The binder covers a largely helical face of a DUF6922 domain-containing protein from Ignavibacteria, where exposed aromatic and leucine side chains lie among charged and polar ones. It is a 66-residue minibinder that meets this face with its second and third helices and the loop between them.

Target sequence: MNKLSEKQKKYFWDCNFDELNFEDHKKFILIRLLTFADFEGIKFILKNYSAKEVNDYINSKGAMTLTHNNLCFWQKLTKYDELWEK

Starting binder: MFTKLEKKILKKIKNPKIAFEAIEIIRGLNKQEKDRGFSKESKKEKKELIKKIIKFFIRKDLKENQ

Here is the predicted structure of the unmutated complex.
């Protein structure tokens, strides 16, 4: 099942949102949400990604693309798996 | 200078290292709000996330003090 809904459409202005599939485009969706998201994006990431997945990305490519404050926030948030549990 | 919420966190969490971890995450979330803007509905949900964060760090502090 595609976890993307109309709430996320605004983040994907430059592609065909109806063709996006969460399972096939996980990394693309993650970087877009990390870079441009408001709280809906933060909530989506916390719900649908693991702390490890996000931490791995931000320590590889994310450090090159995210602002300092944005990177610091996610680095701290990914330290604690319990904050990512439902 | 500490906000009202931050003062409450400092009262509830005895270990200052743990208290400041919670405060720094909350400050980061507030900065995301300033940078990106949150809707009225999202501000309510932000408040619930903050409660979850505080609850987690209270439990962490208790475990480290036993």

Every structure and outcome here is a computational prediction, and none comes from an assay. Substitutions are always in the binder, and each candidate is built on and compared with the incumbent, the best design so far.

## Candidate 1: positions 36 and 56

The substitutions are p.Arg36Trp and p.Phe56Leu. Arg36 hydrogen-bonds to the target backbone at Leu34, Thr35 and Ala37, while Phe56 rests on target Tyr80, Glu82 and Leu83. The predicted result for binding is a loss relative to the incumbent. Trp36 lies against target Phe36 and Ala37 without those hydrogen bonds, and Leu56 keeps the same neighbours with a smaller side chain. Either change could be responsible.

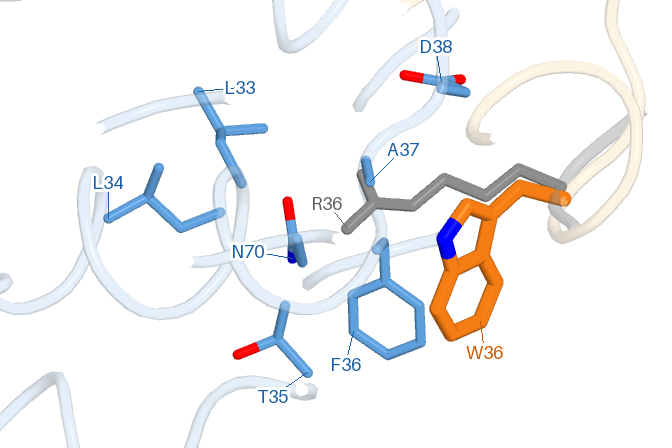
The p.Arg36Trp substitution beside target Leu34 to Asp38, with the old side chain gray, the new one orange and target residues blue. Here and below, any dashes link polar atoms that lie close in one sampled model; a bond that most other predictions lack is treated as absent in the text.

## Candidate 2: positions 29 and 42

Here p.Leu29Lys comes with p.Ser42Ala. Leu29 contacts target Phe39 and Phe73, and Ser42 also touches Phe39. There is reason to expect much weaker binding. No reliable complex emerges, so new contacts cannot be read, but a charge between two aromatic rings is a plausible cost.

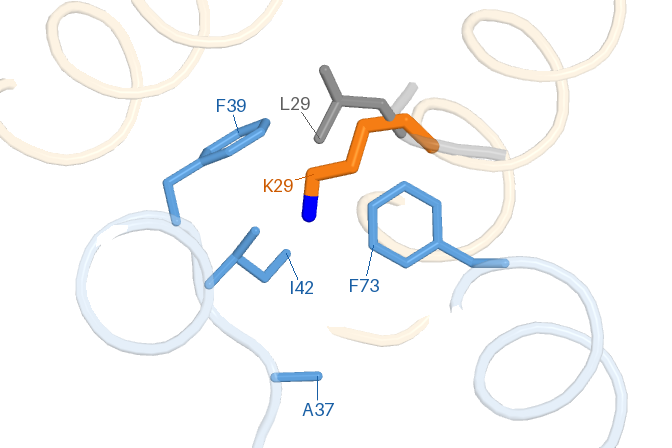
The p.Leu29Lys substitution with target Ala37, Phe39, Ile42 and Phe73.

## Candidate 3: positions 25 and 45

This candidate pairs p.Ile25Thr with p.Glu45Leu. Ile25 lies against target Lys76 and Tyr80. Glu45 touches target Phe39 and forms a salt bridge with Lys43, close to the like charge of Glu40. The variant is predicted to lose a great deal of affinity. Its placement is uncertain, though shrinking a hydrophobic contact and removing a salt bridge could both hurt.

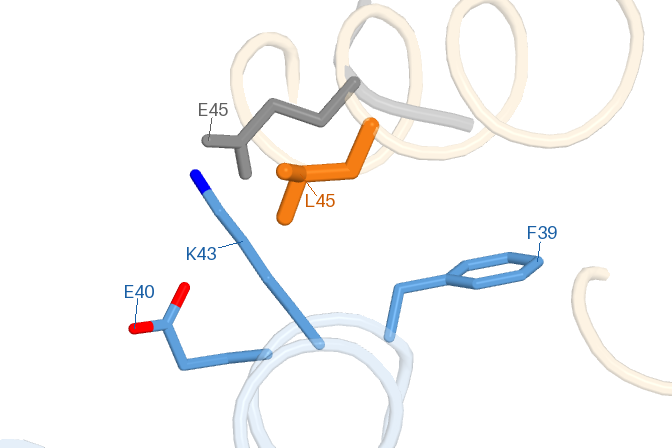
The p.Glu45Leu substitution with target Phe39, Glu40 and Lys43.

## Candidate 4: positions 20, 36, 42 and 45

The changes are p.Phe20Tyr, p.Arg36Leu, p.Ser42Asp and p.Glu45Asn. Phe20 has no steady partner, Arg36 bonds to the target backbone, and Ser42 and Glu45 flank target Phe39. Following these changes, the modelled binder binds more weakly. Leu36 cannot make the arginine's hydrogen bonds, Asn45 gives up the salt bridge, and Asp42 sits near target Asp38 and Glu40. The binder probably becomes a poorer electrostatic match for this acidic stretch.

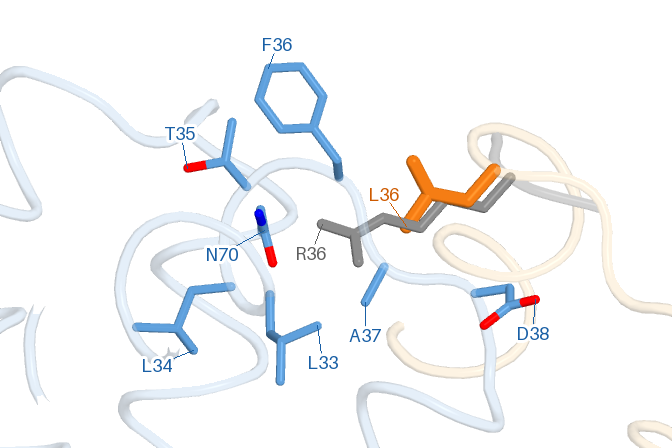
The p.Arg36Leu substitution with target Leu33 to Asp38 and Asn70.

## Candidate 5: positions 28, 31, 36 and 56

Next come p.Gly28Leu, p.Lys31Asn, p.Arg36Ile and p.Phe56Asn. Gly28 grazes target Phe73, Lys31 leans on Asn69, Arg36 holds the backbone around Thr35, and Phe56 covers Tyr80, Glu82 and Leu83. The set leaves a weaker predicted binder. Leu28 reaches target Phe73 and Lys76, but the other three new side chains scarcely meet the target, which likely outweighs that gain.

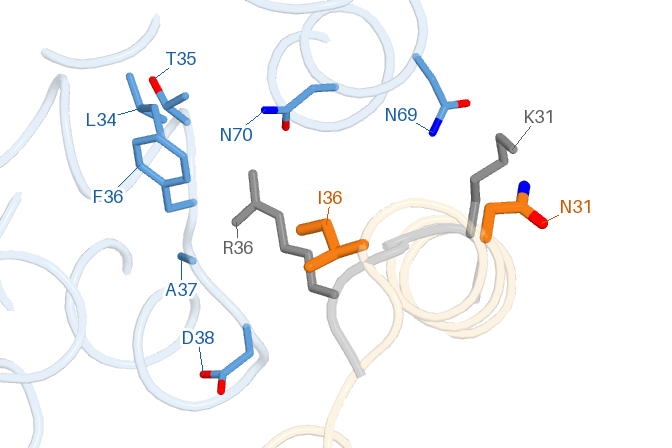
The p.Arg36Ile and p.Lys31Asn substitutions with target Leu34 to Asp38, Asn69 and Asn70.

## Candidate 6: positions 36, 38, 49 and 56

This one combines p.Arg36Phe, p.Phe38Leu, p.Leu49Glu and p.Phe56His. Arg36 and Phe56 start with the contacts just described, Phe38 lies on target Asp38 and Phe39, and Leu49 on target Phe39 and Leu46. Computed binding shows a large loss against the incumbent. There is no trustworthy arrangement to inspect. A carboxylate at the greasy site of Leu49 is one suspect among several.

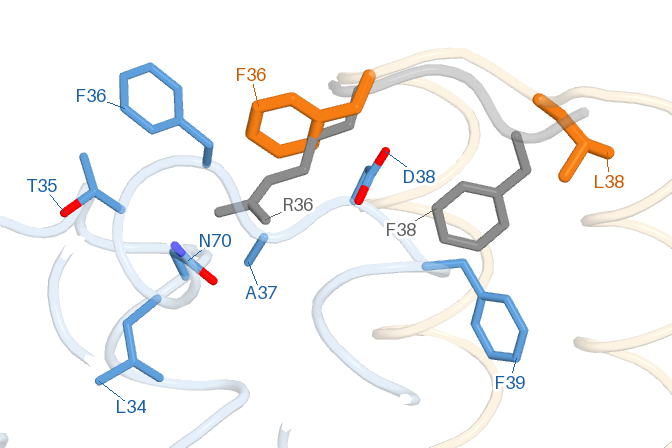
The p.Arg36Phe and p.Phe38Leu substitutions with target Leu34 to Phe39 and Asn70.

## Candidate 7: positions 21 and 36

The pair is p.Glu21Gln and p.Arg36Lys. Glu21 forms a salt bridge with target Lys79, and Arg36 bonds to the backbone of Leu34, Thr35 and Ala37. We can expect stronger binding, and this candidate becomes the incumbent, carrying both substitutions forward.

Gln21 only brushes target Tyr80, while Lys36 keeps the hydrogen bond to Thr35 and touches Ala37. These sparser contacts do not explain the gain. Unlike the hydrophobic replacements, however, lysine preserves a positive charge at the end of a target helix, near Asp38, which may suit the site.

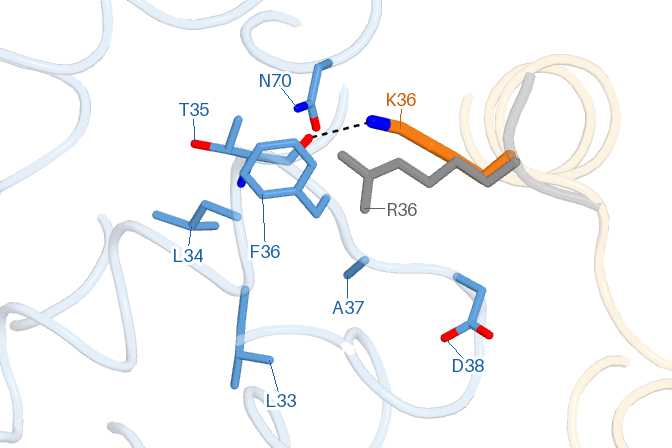
The p.Arg36Lys substitution with target Leu33 to Asp38 and Asn70.

## Candidate 8: positions 21, 25, 56 and 57

The substitutions p.Gln21Val, p.Ile25Gln, p.Phe56Met and p.Phe57Tyr all surround target Tyr80, which Gln21 skims and the other three residues press against. The variant loses much of its predicted affinity and has no dependable docked position. Disturbing the hydrophobic cover of Tyr80 from several sides may be the cause.

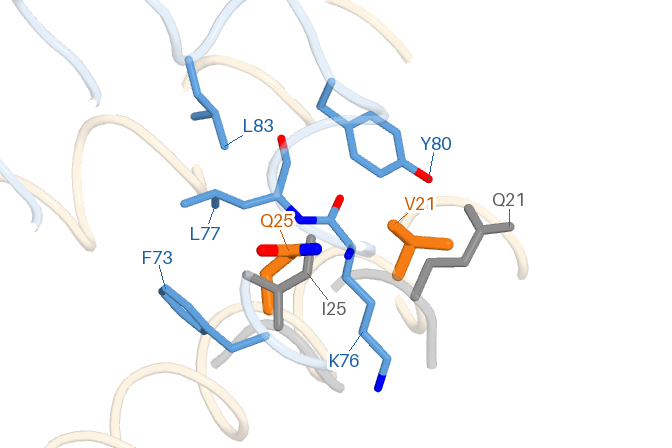
The p.Ile25Gln and p.Gln21Val substitutions with target Phe73, Lys76, Leu77, Tyr80 and Leu83.

## Candidate 9: positions 24 and 56

Here p.Glu24Tyr joins p.Phe56Lys. Glu24 lies along target Lys76, and Phe56 spans Tyr80, Glu82 and Leu83. With both in place, the binder is predicted to bind far more weakly. Tyr24 hardly reaches Lys76. Lys56 hydrogen-bonds to the backbone of Glu82 but leaves Tyr80 and Leu83, and binder Lys52 loses its hold on Leu83 too. A polar contact seems a poor exchange for the ring's coverage.

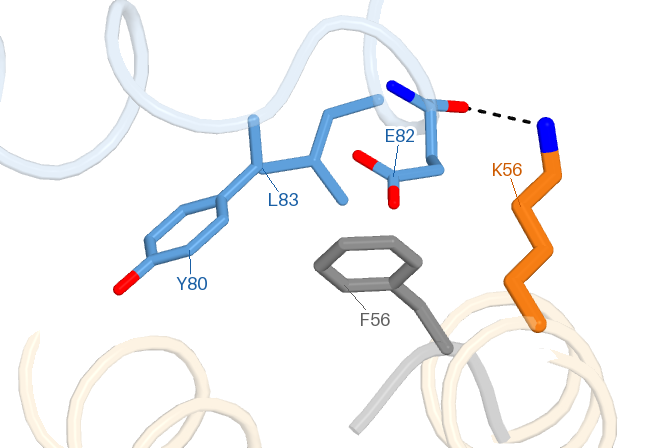
The p.Phe56Lys substitution with target Tyr80, Glu82 and Leu83.

## Candidate 10: positions 21, 45, 57 and 60

The changes are p.Gln21Arg, p.Glu45Ile, p.Phe57Arg and p.Lys60Gly. Glu45 pairs with target Lys43, Phe57 rests on Tyr80, and Gln21 and Lys60 graze that tyrosine. Together the changes make a much weaker binder in the model.

Both arginines contact Tyr80, Arg57 adds a salt bridge to target Glu82, and Gly60 has no steady partner. However, Ile45 cannot pair with Lys43, and binder Leu49 comes away from target Phe39 and Leu46. The new polar contacts apparently fail to compensate.

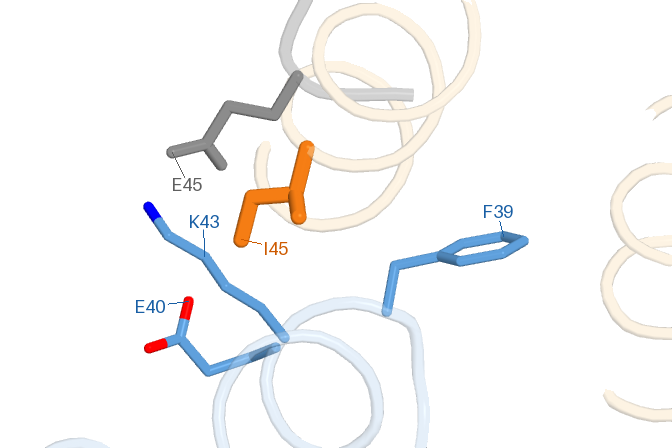
The p.Glu45Ile substitution with target Phe39, Glu40 and Lys43.

## Candidate 11: positions 32, 38, 56 and 57

This set is p.Gln32Met, p.Phe38Leu, p.Phe56Met and p.Phe57Pro. Gln32 hydrogen-bonds to target Asn70 and touches Phe73, Phe38 meets target Asp38, Phe39 and Ile42, and Phe56 and Phe57 cover Tyr80. The predicted result is a large loss of binding.

The binder shifts, with Met32 now facing target Ala37 to Phe39 and Ile42, and Leu38 retaining only Phe39. Neither Met56 nor Pro57 holds Tyr80. Three aromatic rings are gone, and proline may also distort the third helix.

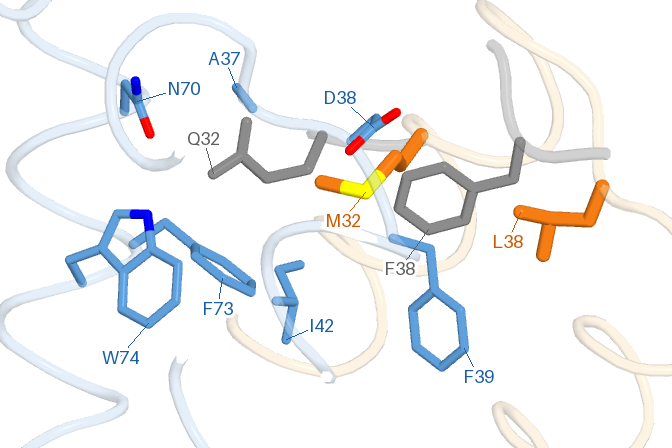
The p.Gln32Met and p.Phe38Leu substitutions with target Ala37 to Phe39, Ile42, Asn70, Phe73 and Trp74.

## Candidate 12: positions 29, 38, 49 and 53

Now come p.Leu29Val, p.Phe38His, p.Leu49Ser and p.Ile53Asn. Leu29, Phe38 and Leu49 all contact target Phe39, and Ile53 touches Leu83. Binding is expected to be much weaker. No credible complex forms, plausibly because each replacement is smaller or more polar, thinning the hydrophobic centre of the interface.

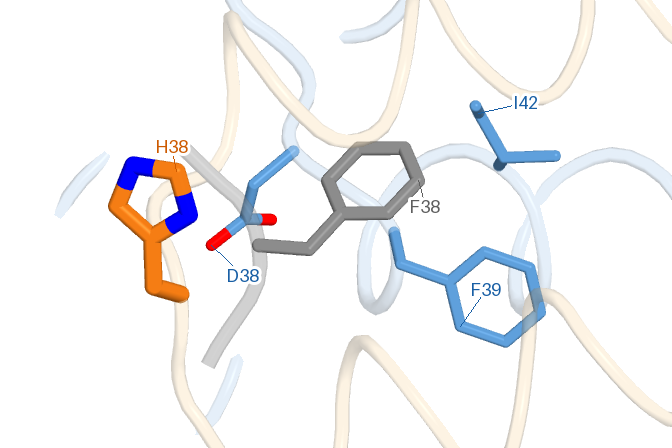
The p.Phe38His substitution, with the variant laid onto the earlier design's pose, beside target Asp38, Phe39 and Ile42.

## Candidate 13: positions 31, 32, 45 and 63

The substitutions are p.Lys31Ala, p.Gln32Leu, p.Glu45Asp and p.Lys63Arg. Lys31 skims target Asn69, Gln32 bonds to Asn70 beside Phe73, Glu45 pairs with Lys43, and Lys63 has no steady partner. The variant gains predicted affinity and becomes the incumbent, with all four changes retained.

Ala31 sits against target Asn69, and Leu32 against Asn69, Asn70 and Phe73. Asp45 keeps the salt bridge, and Arg63 adds one with target Glu82. Binder Asp35 gains a hydrogen bond to Asn69, while Lys36 loses its bond to Thr35. A closer fit around Asn69 and the added charge pair may both help, but no substitution can be singled out.

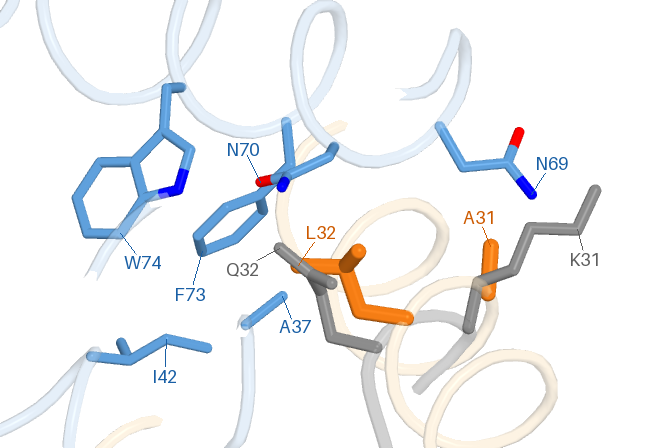
The p.Gln32Leu and p.Lys31Ala substitutions with target Ala37, Ile42, Asn69, Asn70, Phe73 and Trp74.

## Candidate 14: positions 31, 35, 42 and 53

This candidate carries p.Ala31Glu, p.Asp35Leu, p.Ser42Asn and p.Ile53Lys. Ala31 and Asp35 engage target Asn69, Ser42 touches Phe39, and Ile53 just reaches Leu83. After these changes, modelled binding is far weaker, and the binder cannot be placed with confidence. Losing the Asp35 hydrogen bond or putting a charge near Leu83 could contribute.

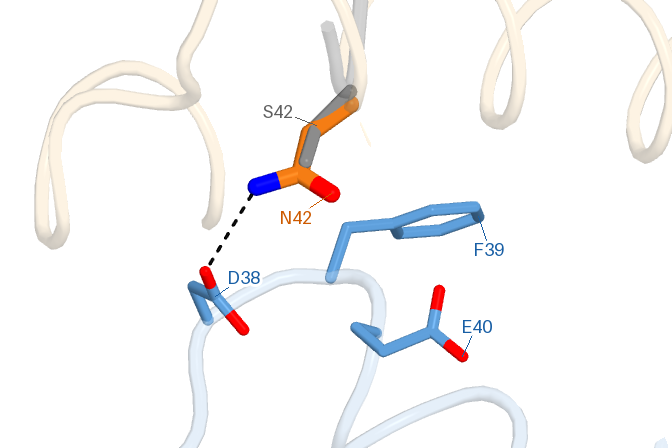
The p.Ser42Asn substitution with target Asp38, Phe39 and Glu40.

## Candidate 15: positions 39 and 54

The pair is p.Ser39Pro, in the binder's loop, and p.Ile54Val, in its third helix. Neither original residue steadily contacts the target. The changes leave a binder predicted to be about equally good, so the incumbent stays. Pro39 touches target Asp38, Val54 remains uninvolved, and contacts around Asn69 rearrange. Both positions seem peripheral enough to tolerate these replacements.

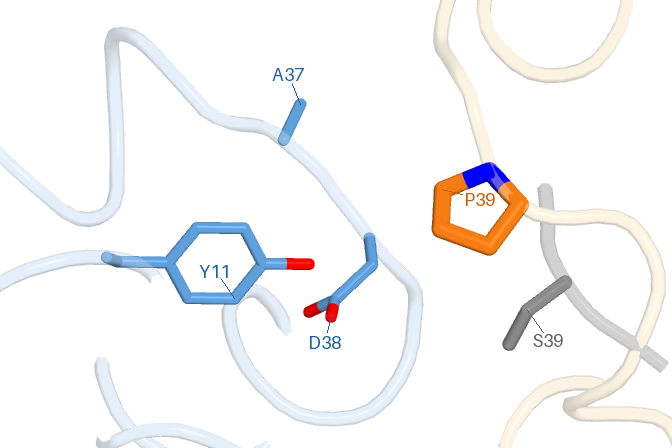
The p.Ser39Pro substitution, with the old binder laid onto the new pose, beside target Tyr11, Ala37 and Asp38.

## Candidate 16: positions 2, 36, 59 and 63

The changes are p.Phe2Leu, p.Lys36Arg, p.Arg59Leu and p.Arg63Lys. Phe2 and Arg59 have no steady target partners, Lys36 touches target Ala37, and Arg63 pairs with Glu82. Predicted binding falls below the incumbent's.

Arg36 regains its backbone hydrogen bonds and adds one to target Asn70, Lys63 keeps the salt bridge, and neither new leucine engages the target. Binder Ile25 and Leu32 lose touch with Lys76 and Asn69, respectively. The contacts give no clear explanation, but extra hydrogen bonds evidently do not guarantee a gain.

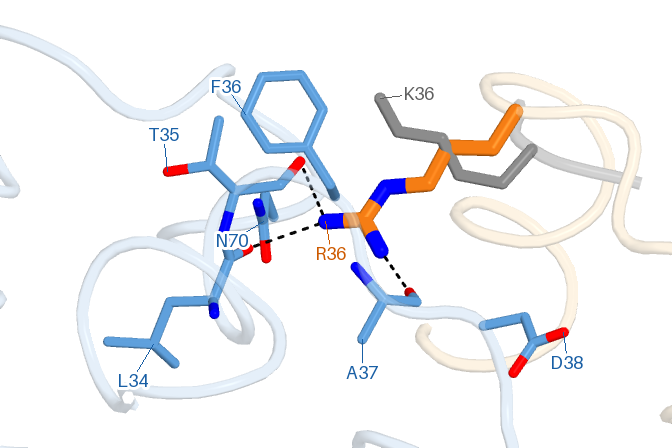
The p.Lys36Arg substitution with target Leu34 to Asp38 and Asn70.

## What the target asks of a binder

The best design is candidate 13, which has a confidently modelled interface and is predicted to bind better than the start. It carries p.Glu21Gln, p.Lys31Ala, p.Gln32Leu, p.Arg36Lys, p.Glu45Asp and p.Lys63Arg.

Final binder: MFTKLEKKILKKIKNPKIAFQAIEIIRGLNALEKDKGFSKESKKDKKELIKKIIKFFIRKDLRENQ

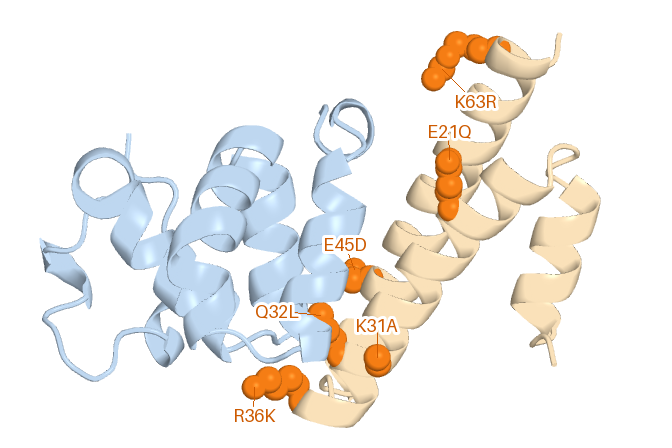
The whole final complex, with the target pale blue, the binder pale orange and side chains that differ from the start as orange spheres.

The predictions favor hydrophobic cover over two patches. Binder Leu29, Phe38 and Leu49 surround target Phe39, with Leu29 and Leu32 reaching Phe73. Binder Ile25, Phe56 and Phe57 cover target Tyr80, with Phe56 extending to Leu83. Every candidate that replaces one of these, Leu32 being untested, fares worse, although substitutions always come in groups and individual roles remain inferences.

Around those patches, the predictions favor a positive side chain at binder position 36, with lysine in the best design, and a carboxylate at 45 facing target Lys43. Small residues at 31 and 42 appear suitable, along with Asp35 bonding to target Asn69, Lys52 bonding to the backbone of target Leu83 and Glu85, and a basic residue at 63 opposite target Glu82. They disfavor hydrophobic residues at 36 or 45, added negative charge near target Asp38 and Glu40, and smaller or polar replacements over the aromatic patches, even when those bring a new hydrogen bond or salt bridge.